A nanobody against a cysteine-rich CPCC domain protein

A glutamate on a strand gives this site its distinctive feature, a negative charge in the company of an isoleucine and several aromatic rings. The target is a cysteine-rich CPCC domain-containing protein from Chryseobacterium, possibly one domain of it, and the binder is a nanobody. Every structure and every effect on binding described here was computed, not measured.

Target sequence: MTVFGSTKELNPCPCCNFKTIFEKGNYQICPVCFWEDDGNTDDMKTSSANHMTLKEAKENFKSKGAISDQFLKFVDKESEVKYYKNNYL

Starting nanobody: QVQLVESGGGLVQAGGSLRLSCAASGSIRNFRIMGWYRQAPGKERELVAAIIDGVRTKYADSVKGRFTISRDNAKNTVYLQMNSLKPEDTAVYYCNFLRLSSLREDADEDDYWGKGTPVTVSS

Here is the predicted structure of the unmutated complex.
């Protein structure tokens, strides 16, 4: 659940670019795409937490809506409405 | 290896309540998704409720407002409180824990299932 009324601005998830991350690199799971934020921002580096590269995760999110098939049943279509996408990229 | 044991099922009249428990043989702090599924005869197993740690709880539409999932990390147990039960809730209920561990490279052992606990709701 997004913290309502918080003064702390959320950070963009490295995979889906939605503002969902409270503290970068603290292994929080993104509520939009299910990327586990281990601090990795290098597209080509394999993430131990996610068992794939960030590039693979981005491609999967774009094509199916989550970093892998096992998370699709947990995806909430309203997640993109509840969170702001980082347009600065 | 973690073993999951469900309990609390049984026969109950419509409108009644049951509380299911899923006890893990080890710490549940490393599991990121913990949930309950059910399978009625002749139907596919369906998600009932899940805790997605740090993200949200999720419920099937058919149980929203009647069922509540919760956990107790000290007891390594996940619960499903089932209120206002209906005959269509009759099924075998399974708990499922998914570990999203940064230390594991083999995903085959990240997905743990209990053996199930039957629930029958009579009219």
């Amino acid at each position: 659940m997004t913290v309502f009324g918080s003064t702390k601005e959320l950070n963009p998830c490295p995979c889906c670019n939605f503002k969902t991350i409270f503290e970068k690199g603290n292994y929080q799971i993104c509520p939009v795409c299910f990327w586990e934020d281990d601090g990795n921002t290098d597209d080509m580096k394999t993430s131990s937490a996610n068992h794939m590269t960030l590039k693979e995760a981005k491609e999967n999110f774009k094509s199916k809506g989550a970093i892998s098939d096992q998370f699709l049943k947990f995806v909430d279509k309203e997640s993109e409405v509840k969170y702001y996408k980082n347009n600065y990229l | 290896q973690v073993q999951l044991v469900e309990s609390g099922g049984g026969l109950v009249q419509a409108g009644g309540s049951l509380r299911l428990s899923c006890a893990a043989s080890g710490s549940i702090r490393n599991f990121r998704i913990m949930g309950w599924y059910r399978q009625a005869p002749g139907k596919e197993r369906e998600l009932v409720a899940a805790i997605i740690d740090g993200v949200r709880t999720k419920y099937a539409d058919s149980v929203k407002g009647r069922f509540t999932i919760s956990r107790d990390n000290a007891k390594n147990t996940v619960y499903l409180q089932m209120n206002s039960l209906k005959p269509e809730d009759t099924a075998v209920y399974y708990c499922n824990f998914l570990r999203l561990s940064s230390l594991r490279e083999d995903a085959d052992e990240d997905d743990y299932w209990g053996k199930g606990t039957p629930v029958t709701v009579s009219s």

Residues are numbered sequentially along each chain, not by an antibody scheme. At the start, the binder's Arg32, in CDR1, formed a salt bridge with target Glu36. Binder residues Ile33, Leu47, Ala50 and Ile52 gathered around target Phe74, on a helix, while CDR3 reached target Ala49, His51 and Phe71. Each candidate was made by editing the reference, the best binder so far, and was compared with it.

1. Val55 to Asp in CDR2, with Leu100 to Ser and Arg104 to Ile in CDR3, scored far below the reference. Val55 had rested on target Ile29 and Pro31, Leu100 had touched target Phe71, and the backbone of Arg104 had hydrogen-bonded to target His51. No reliable pose emerged. Two hydrophobic contacts were given polar replacements, but the three effects could not be separated.

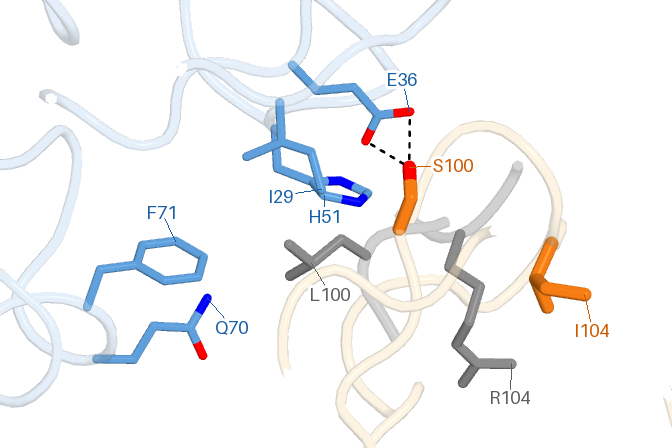
Leu100 to Ser and Arg104 to Ile near target His51 and Phe71, with old side chains in gray, new ones in orange and target residues in blue. The close-ups each come from a single predicted structure, whose polar contacts are dashed; some don't hold up in repeat predictions, and the text doesn't count them.

2. Ile33 to Leu, Asp53 to Trp and Val55 to Leu were together predicted to impair binding severely. Ile33 had lain against target Phe71 and Phe74, while the two CDR2 residues bordered target Ile29, Asp53 only marginally. The candidate could not be placed with confidence. Added bulk or altered branching may have spoiled the fit.

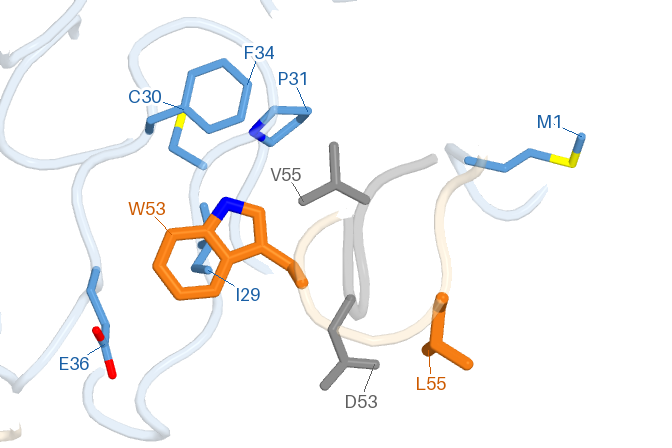
Val55 to Leu and Asp53 to Trp, overlaid on the earlier pose, near target Ile29, Pro31 and Phe34.

3. Pairing Val55 to Leu with Ser102 to Trp also scored far below the reference. The small CDR3 serine had sat against target Ala49, and the valine against target Ile29 and Pro31. Both replacements needed more room, a possible reason why no convincing complex was found.

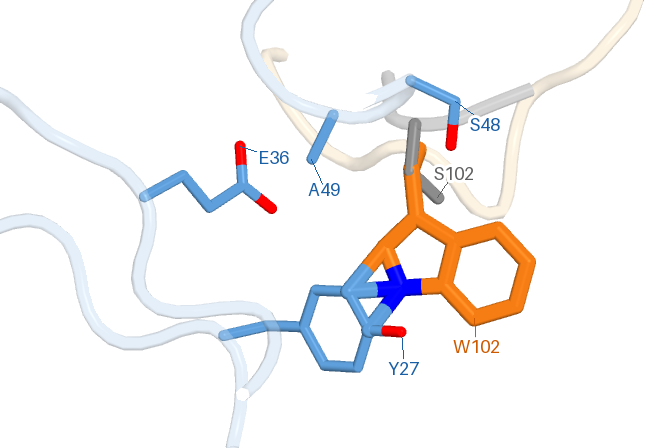
Ser102 to Trp near target Tyr27, Glu36, Ser48 and Ala49.

4. Asp53 to Arg and Lys58 to Val, both in CDR2, scored above the reference. Where the aspartate had only grazed target Ile29, the arginine lay against it and formed a second salt bridge to target Glu36. Val58 barely reached target Phe74, giving up the lysine's contacts with target Lys73 and Val75. The pose shifted, and binder Arg32 gained hydrogen bonds to the backbone of target Phe34 and Ala49. The new charge pair was an attractive explanation, though neither edit was tested alone. Both were carried forward.

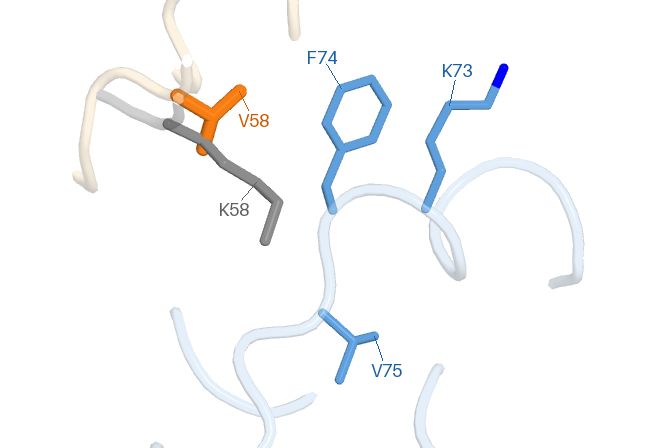
Lys58 to Val beside target Lys73, Phe74 and Val75.

5. A candidate with Ile33 to Tyr and Ser102 to Tyr fell far below the new reference. Ile33 had fitted against target Phe71 and Phe74, whereas Ser102 now only brushed target Ser48 and His51. The pose became uncertain. A bulky ring with a hydroxyl may have suited the isoleucine's nonpolar niche poorly.

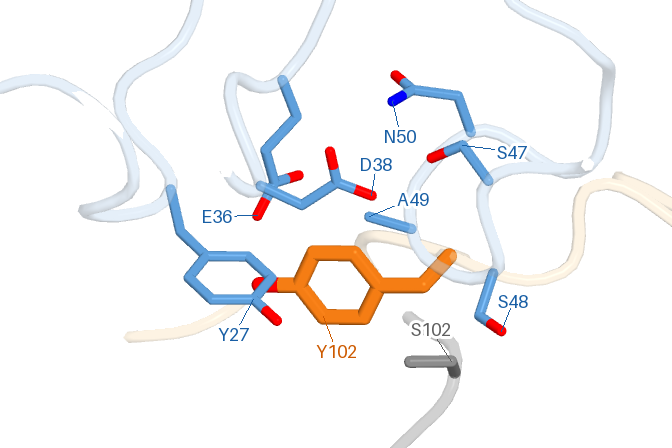
Ser102 to Tyr, overlaid on the earlier pose, near target Tyr27, Glu36, Ser48 and Ala49.

6. Ile52 to Asn with Arg56 to Leu was predicted to impair binding greatly. In CDR2, Ile52 had contacted target Phe34 and Phe74, and Arg56 had hydrogen-bonded to the backbone of the latter. No dependable pose remained. Asparagine offers aromatic rings little nonpolar surface, and a leucine side chain cannot donate a hydrogen bond, so either edit could have been costly.

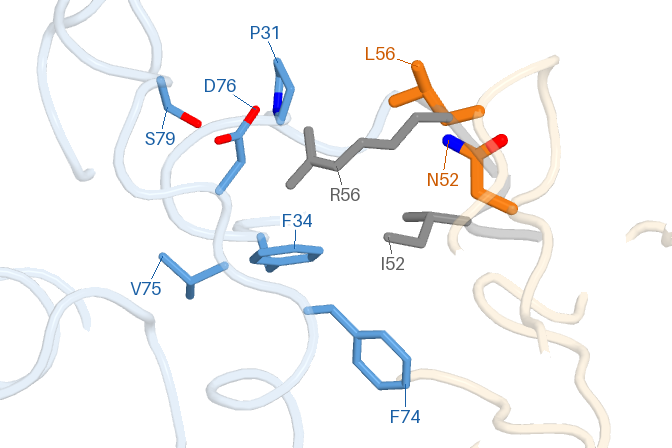
Arg56 to Leu and Ile52 to Asn, overlaid on the earlier pose, near target Pro31, Phe34 and Phe74.

7. Arg53 to Glu, made alone, scored about level with the reference. The salt bridge to target Glu36 vanished, but the new residue still lay against target Ile29 and hydrogen-bonded to its backbone. As the pose shifted, binder Arg32 traded backbone partners, while binder Ile33 and Leu47 picked up target Phe34 and Lys73, respectively. These gains may have compensated, and the second salt bridge appeared dispensable. The reference kept its arginine.

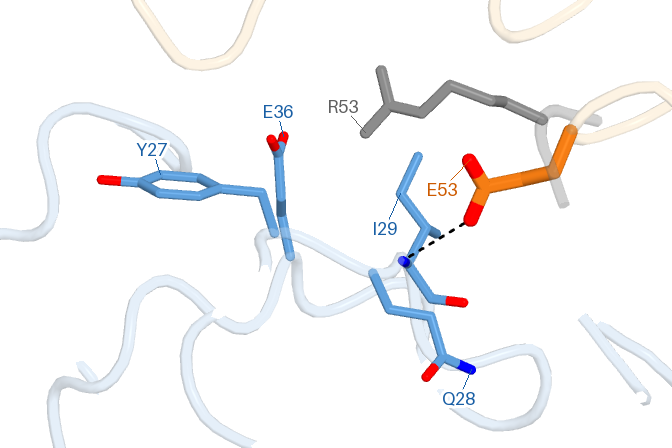
Arg53 to Glu near target Tyr27, Ile29 and Glu36.

8. Arg53 to Asp, Arg56 to Ile and Leu100 to Gly scored far below the reference. They removed side chains that had bridged to target Glu36, bonded to the backbone of target Phe74, and covered target His51 and Phe71, in that order. No trustworthy pose was obtained. Since an acid had just been tolerated at 53, suspicion fell more on the other two edits.

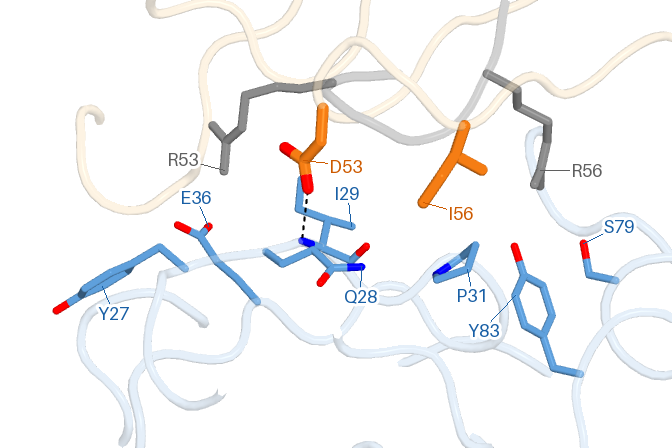
Arg56 to Ile and Arg53 to Asp near target Ile29, Pro31 and Glu36.

9. Leu98 to Phe, in CDR3, left predicted binding essentially unchanged. The ring met target Gln70 and Phe71 just as the leucine had, while binder Leu100 lost touch with that phenylalanine. The larger side chain seemed to redistribute contact without adding any, and it was not kept.

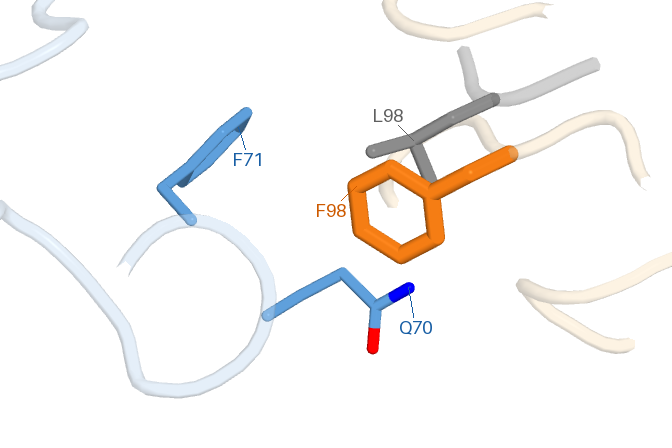
Leu98 to Phe beside target Gln70 and Phe71.

10. With Ile52 to Phe, Arg56 to Val and Leu100 to Val, the candidate scored far below the reference. The original residues had engaged target Phe34, Phe74, His51 and Phe71, and their replacements yielded no credible pose. Crowding at 52 and the missing hydrogen bond donor at 56 were both plausible causes.

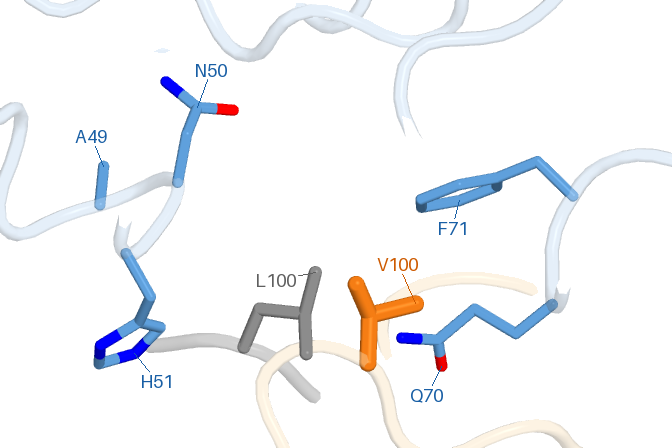
Leu100 to Val near target Ala49, His51 and Phe71.

11. Three CDR2 edits, Ala50 to Leu, Arg53 to Leu and Arg56 to Phe, were predicted to impair binding sharply. Ala50 had only skimmed target Phe74, and the arginines had bonded to target Glu36 and the Phe74 backbone. The complex could not be modelled confidently. Extra hydrophobic surface apparently did not substitute for those polar links.

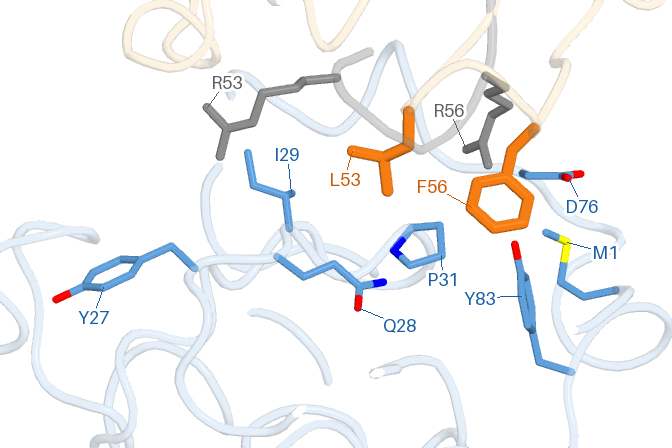
Arg53 to Leu and Arg56 to Phe near target Tyr27, Ile29, Pro31 and Asp76.

12. The single edit Arg32 to Leu scored far below the reference. The arginine had lain along target Ile29 and Phe71, paired with target Glu36, and hydrogen-bonded to target Asn50 and the backbone of target Phe34 and Ala49. Leucine gave no reliable pose. It retained nonpolar character without the reach or charge, which suggested that this position needed a long side chain with a positive tip.

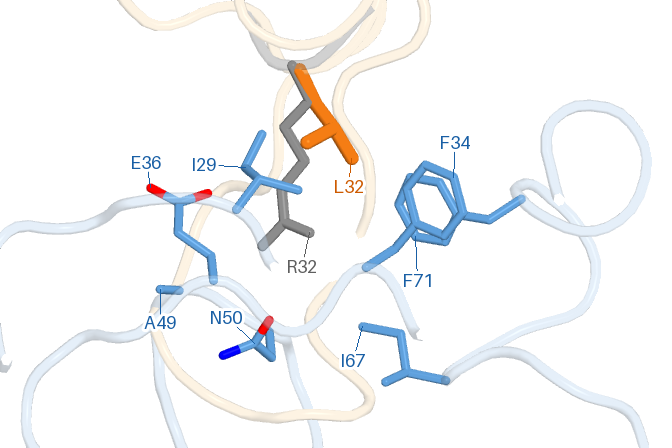
Arg32 to Leu, overlaid on the earlier pose, among target Ile29, Phe34, Glu36 and Phe71.

13. Arg32 to Lys combined with Arg56 to Asn landed far below the reference. Lys32 preserved the salt bridge to target Glu36, the contacts with target Ile29 and Phe71, and the bond to the target's Ala49 backbone, although it lacked those to target Phe34 and Asn50. Asn56 made no lasting contact, probably being too short to reach the backbone of target Phe74. Both positions had thus lost hydrogen bonds.

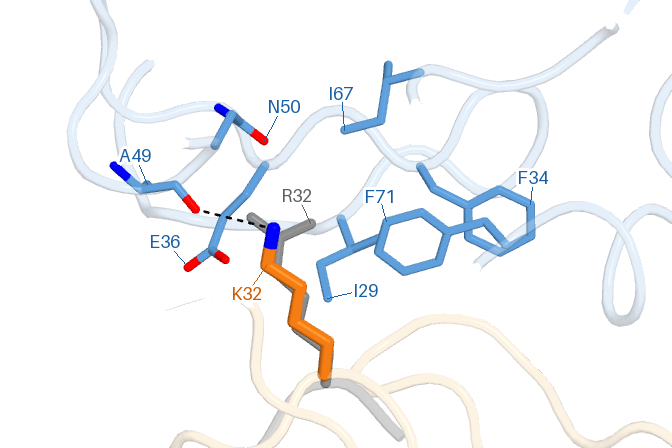
Arg32 to Lys among target Ile29, Glu36, Ala49 and Phe71.

14. Val55 to Asp, Leu100 to Ser and, in CDR3, Asp110 to Tyr were jointly predicted to improve binding. Asp55 abandoned target Ile29 and Pro31, Ser100 left target His51 and Phe71 to graze Glu36, and Tyr110 lost the aspartate's faint touch on target His51 and Gln70. These contacts did not explain the gain. The pose shifted, however, bringing binder Arg32 and Ile33 against target Phe34, and binder Leu47 against target Lys73. All three edits were carried forward, although two had fared badly in the first candidate, with a different background and third edit.

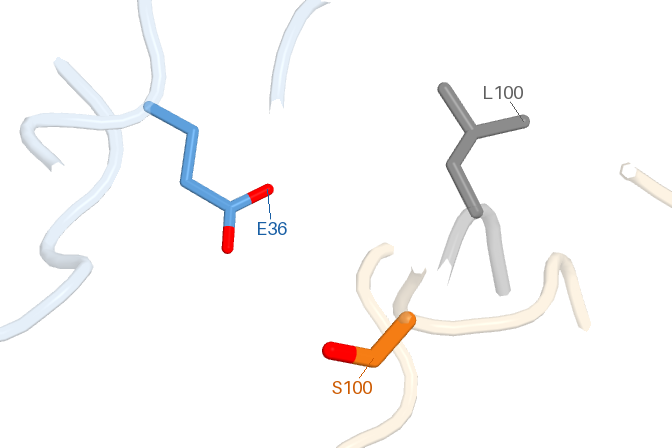
Leu100 to Ser near target Glu36, with the old binder overlaid on the new pose.

15. Ile33 to Tyr with Ile52 to Ala scored far below this reference. Both isoleucines had touched target Phe34 and Phe74, with Ile33 also meeting target Phe71 and Ile52 meeting target Ile29. Enlarging one and truncating the other left no settled pose, perhaps because the aromatic cluster required a closely matched shape.

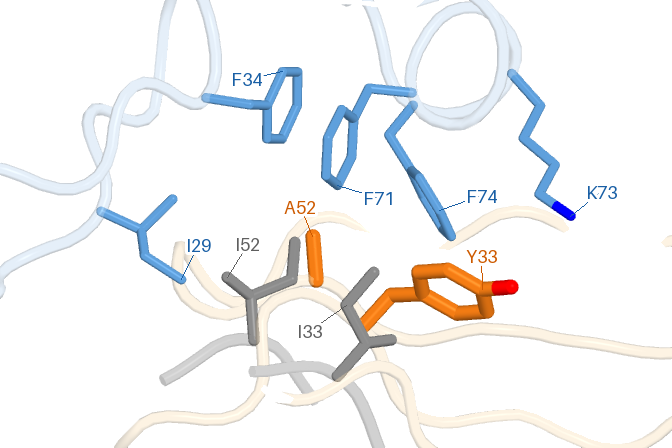
Ile33 to Tyr and Ile52 to Ala near target Phe34, Phe71 and Phe74.

16. A large loss of binding was predicted for Ile52 to Phe together with Ser100 to Arg. Ile52 had nestled among target Ile29, Phe34 and Phe74, and Ser100 had lain just within reach of target Glu36. An arginine might have paired with that acid, but no confident placement resulted. Either larger side chain may have crowded the interface.

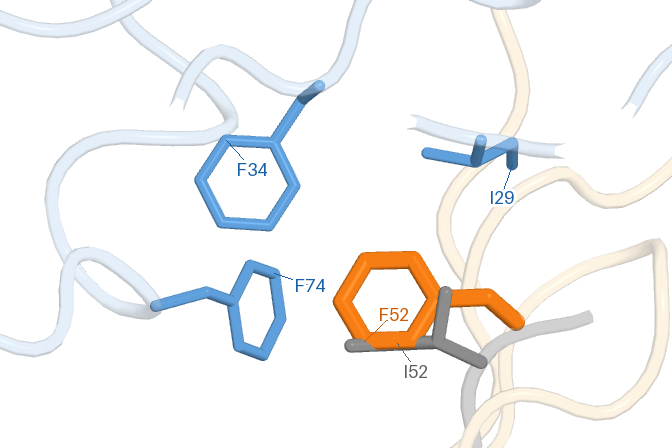
Ile52 to Phe among target Ile29, Phe34 and Phe74.

17. Arg32 to Lys, this time alone, scored above the reference and was carried forward. Lysine reproduced the arginine's contacts with target Ile29, Phe34 and Phe71, its salt bridge to target Glu36 and its bond to the target's Ala49 backbone. The unchanged contacts offered no reason for the gain, though a slimmer tip may have fitted more easily. The result made Asn56 the likelier liability in candidate 13, with the caveat that the background had since changed.

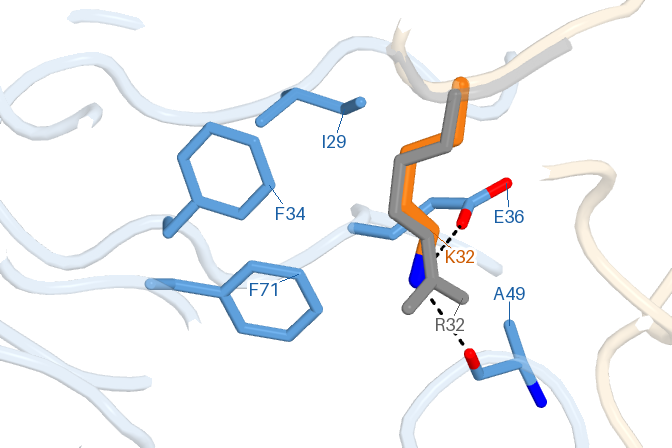
Arg32 to Lys among target Ile29, Phe34, Glu36, Ala49 and Phe71.

18. Lys32 to Trp, Ile33 to Ala and Ser101 to Gln scored far below the reference. Lys32 had supplied a charge for target Glu36, Ile33 had contacted target Phe34, Phe71 and Phe74, and Ser101 in CDR3 had bonded to the backbone of target Ser48. With all three altered, no convincing pose was found. The missing charge was consistent with the earlier result for leucine at 32, but was not isolated here.

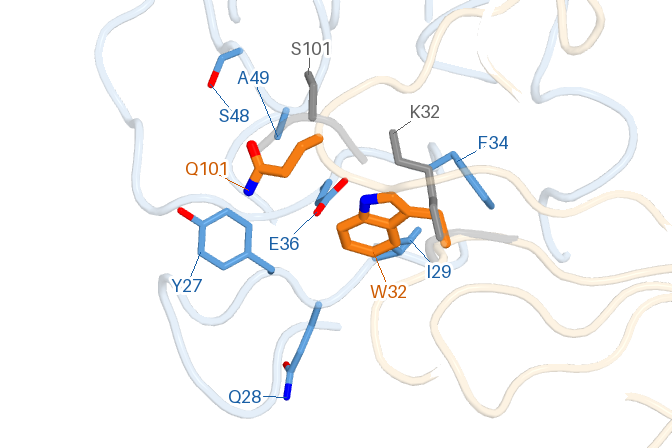
Lys32 to Trp and Ser101 to Gln, overlaid on the earlier pose, near target Ile29, Glu36 and Ser48.

The best design was candidate 17, carrying Arg32 to Lys, Asp53 to Arg, Val55 to Asp, Lys58 to Val, Leu100 to Ser and Asp110 to Tyr. It scored far above the starting nanobody, and its predicted interface was moderately confident.

Final nanobody: QVQLVESGGGLVQAGGSLRLSCAASGSIRNFKIMGWYRQAPGKERELVAAIIRGDRTVYADSVKGRFTISRDNAKNTVYLQMNSLKPEDTAVYYCNFLRSSSLREDADEYDYWGKGTPVTVSS

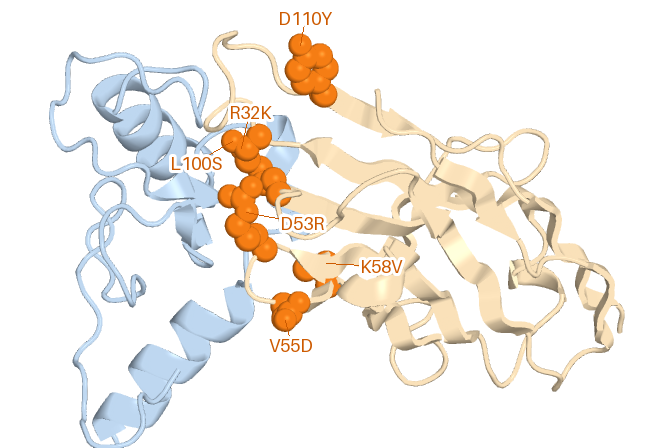
The final complex, with the target in pale blue, the binder in pale orange and side chains that differ from the start as orange spheres.

The predictions favored, above all, a long cationic side chain at binder position 32, able to lie along target Ile29, Phe34 and Phe71 and end at Glu36. Lysine did better than arginine in the final background. Binder Arg53, Ser100 and Ser102 also bonded to that glutamate in the final model, although the charge at 53 had appeared negotiable.

For the target's three phenylalanines, the predictions favored isoleucine at binder positions 33 and 52, supported by Leu47, Ala50 and Leu98. They also favored keeping binder Arg56, which reached target Pro31 and the Phe74 backbone. Every candidate that altered 33, 52 or 56 scored far lower, though always with other edits present. Small polar residues at binder positions 100 to 102 suited the surface around target Glu36, Ser48 and Ala49. The changes to avoid, on this computed evidence, were removing the charge at 32, reshaping either isoleucine, shortening Arg56 or making it nonpolar, and placing large rings at 102.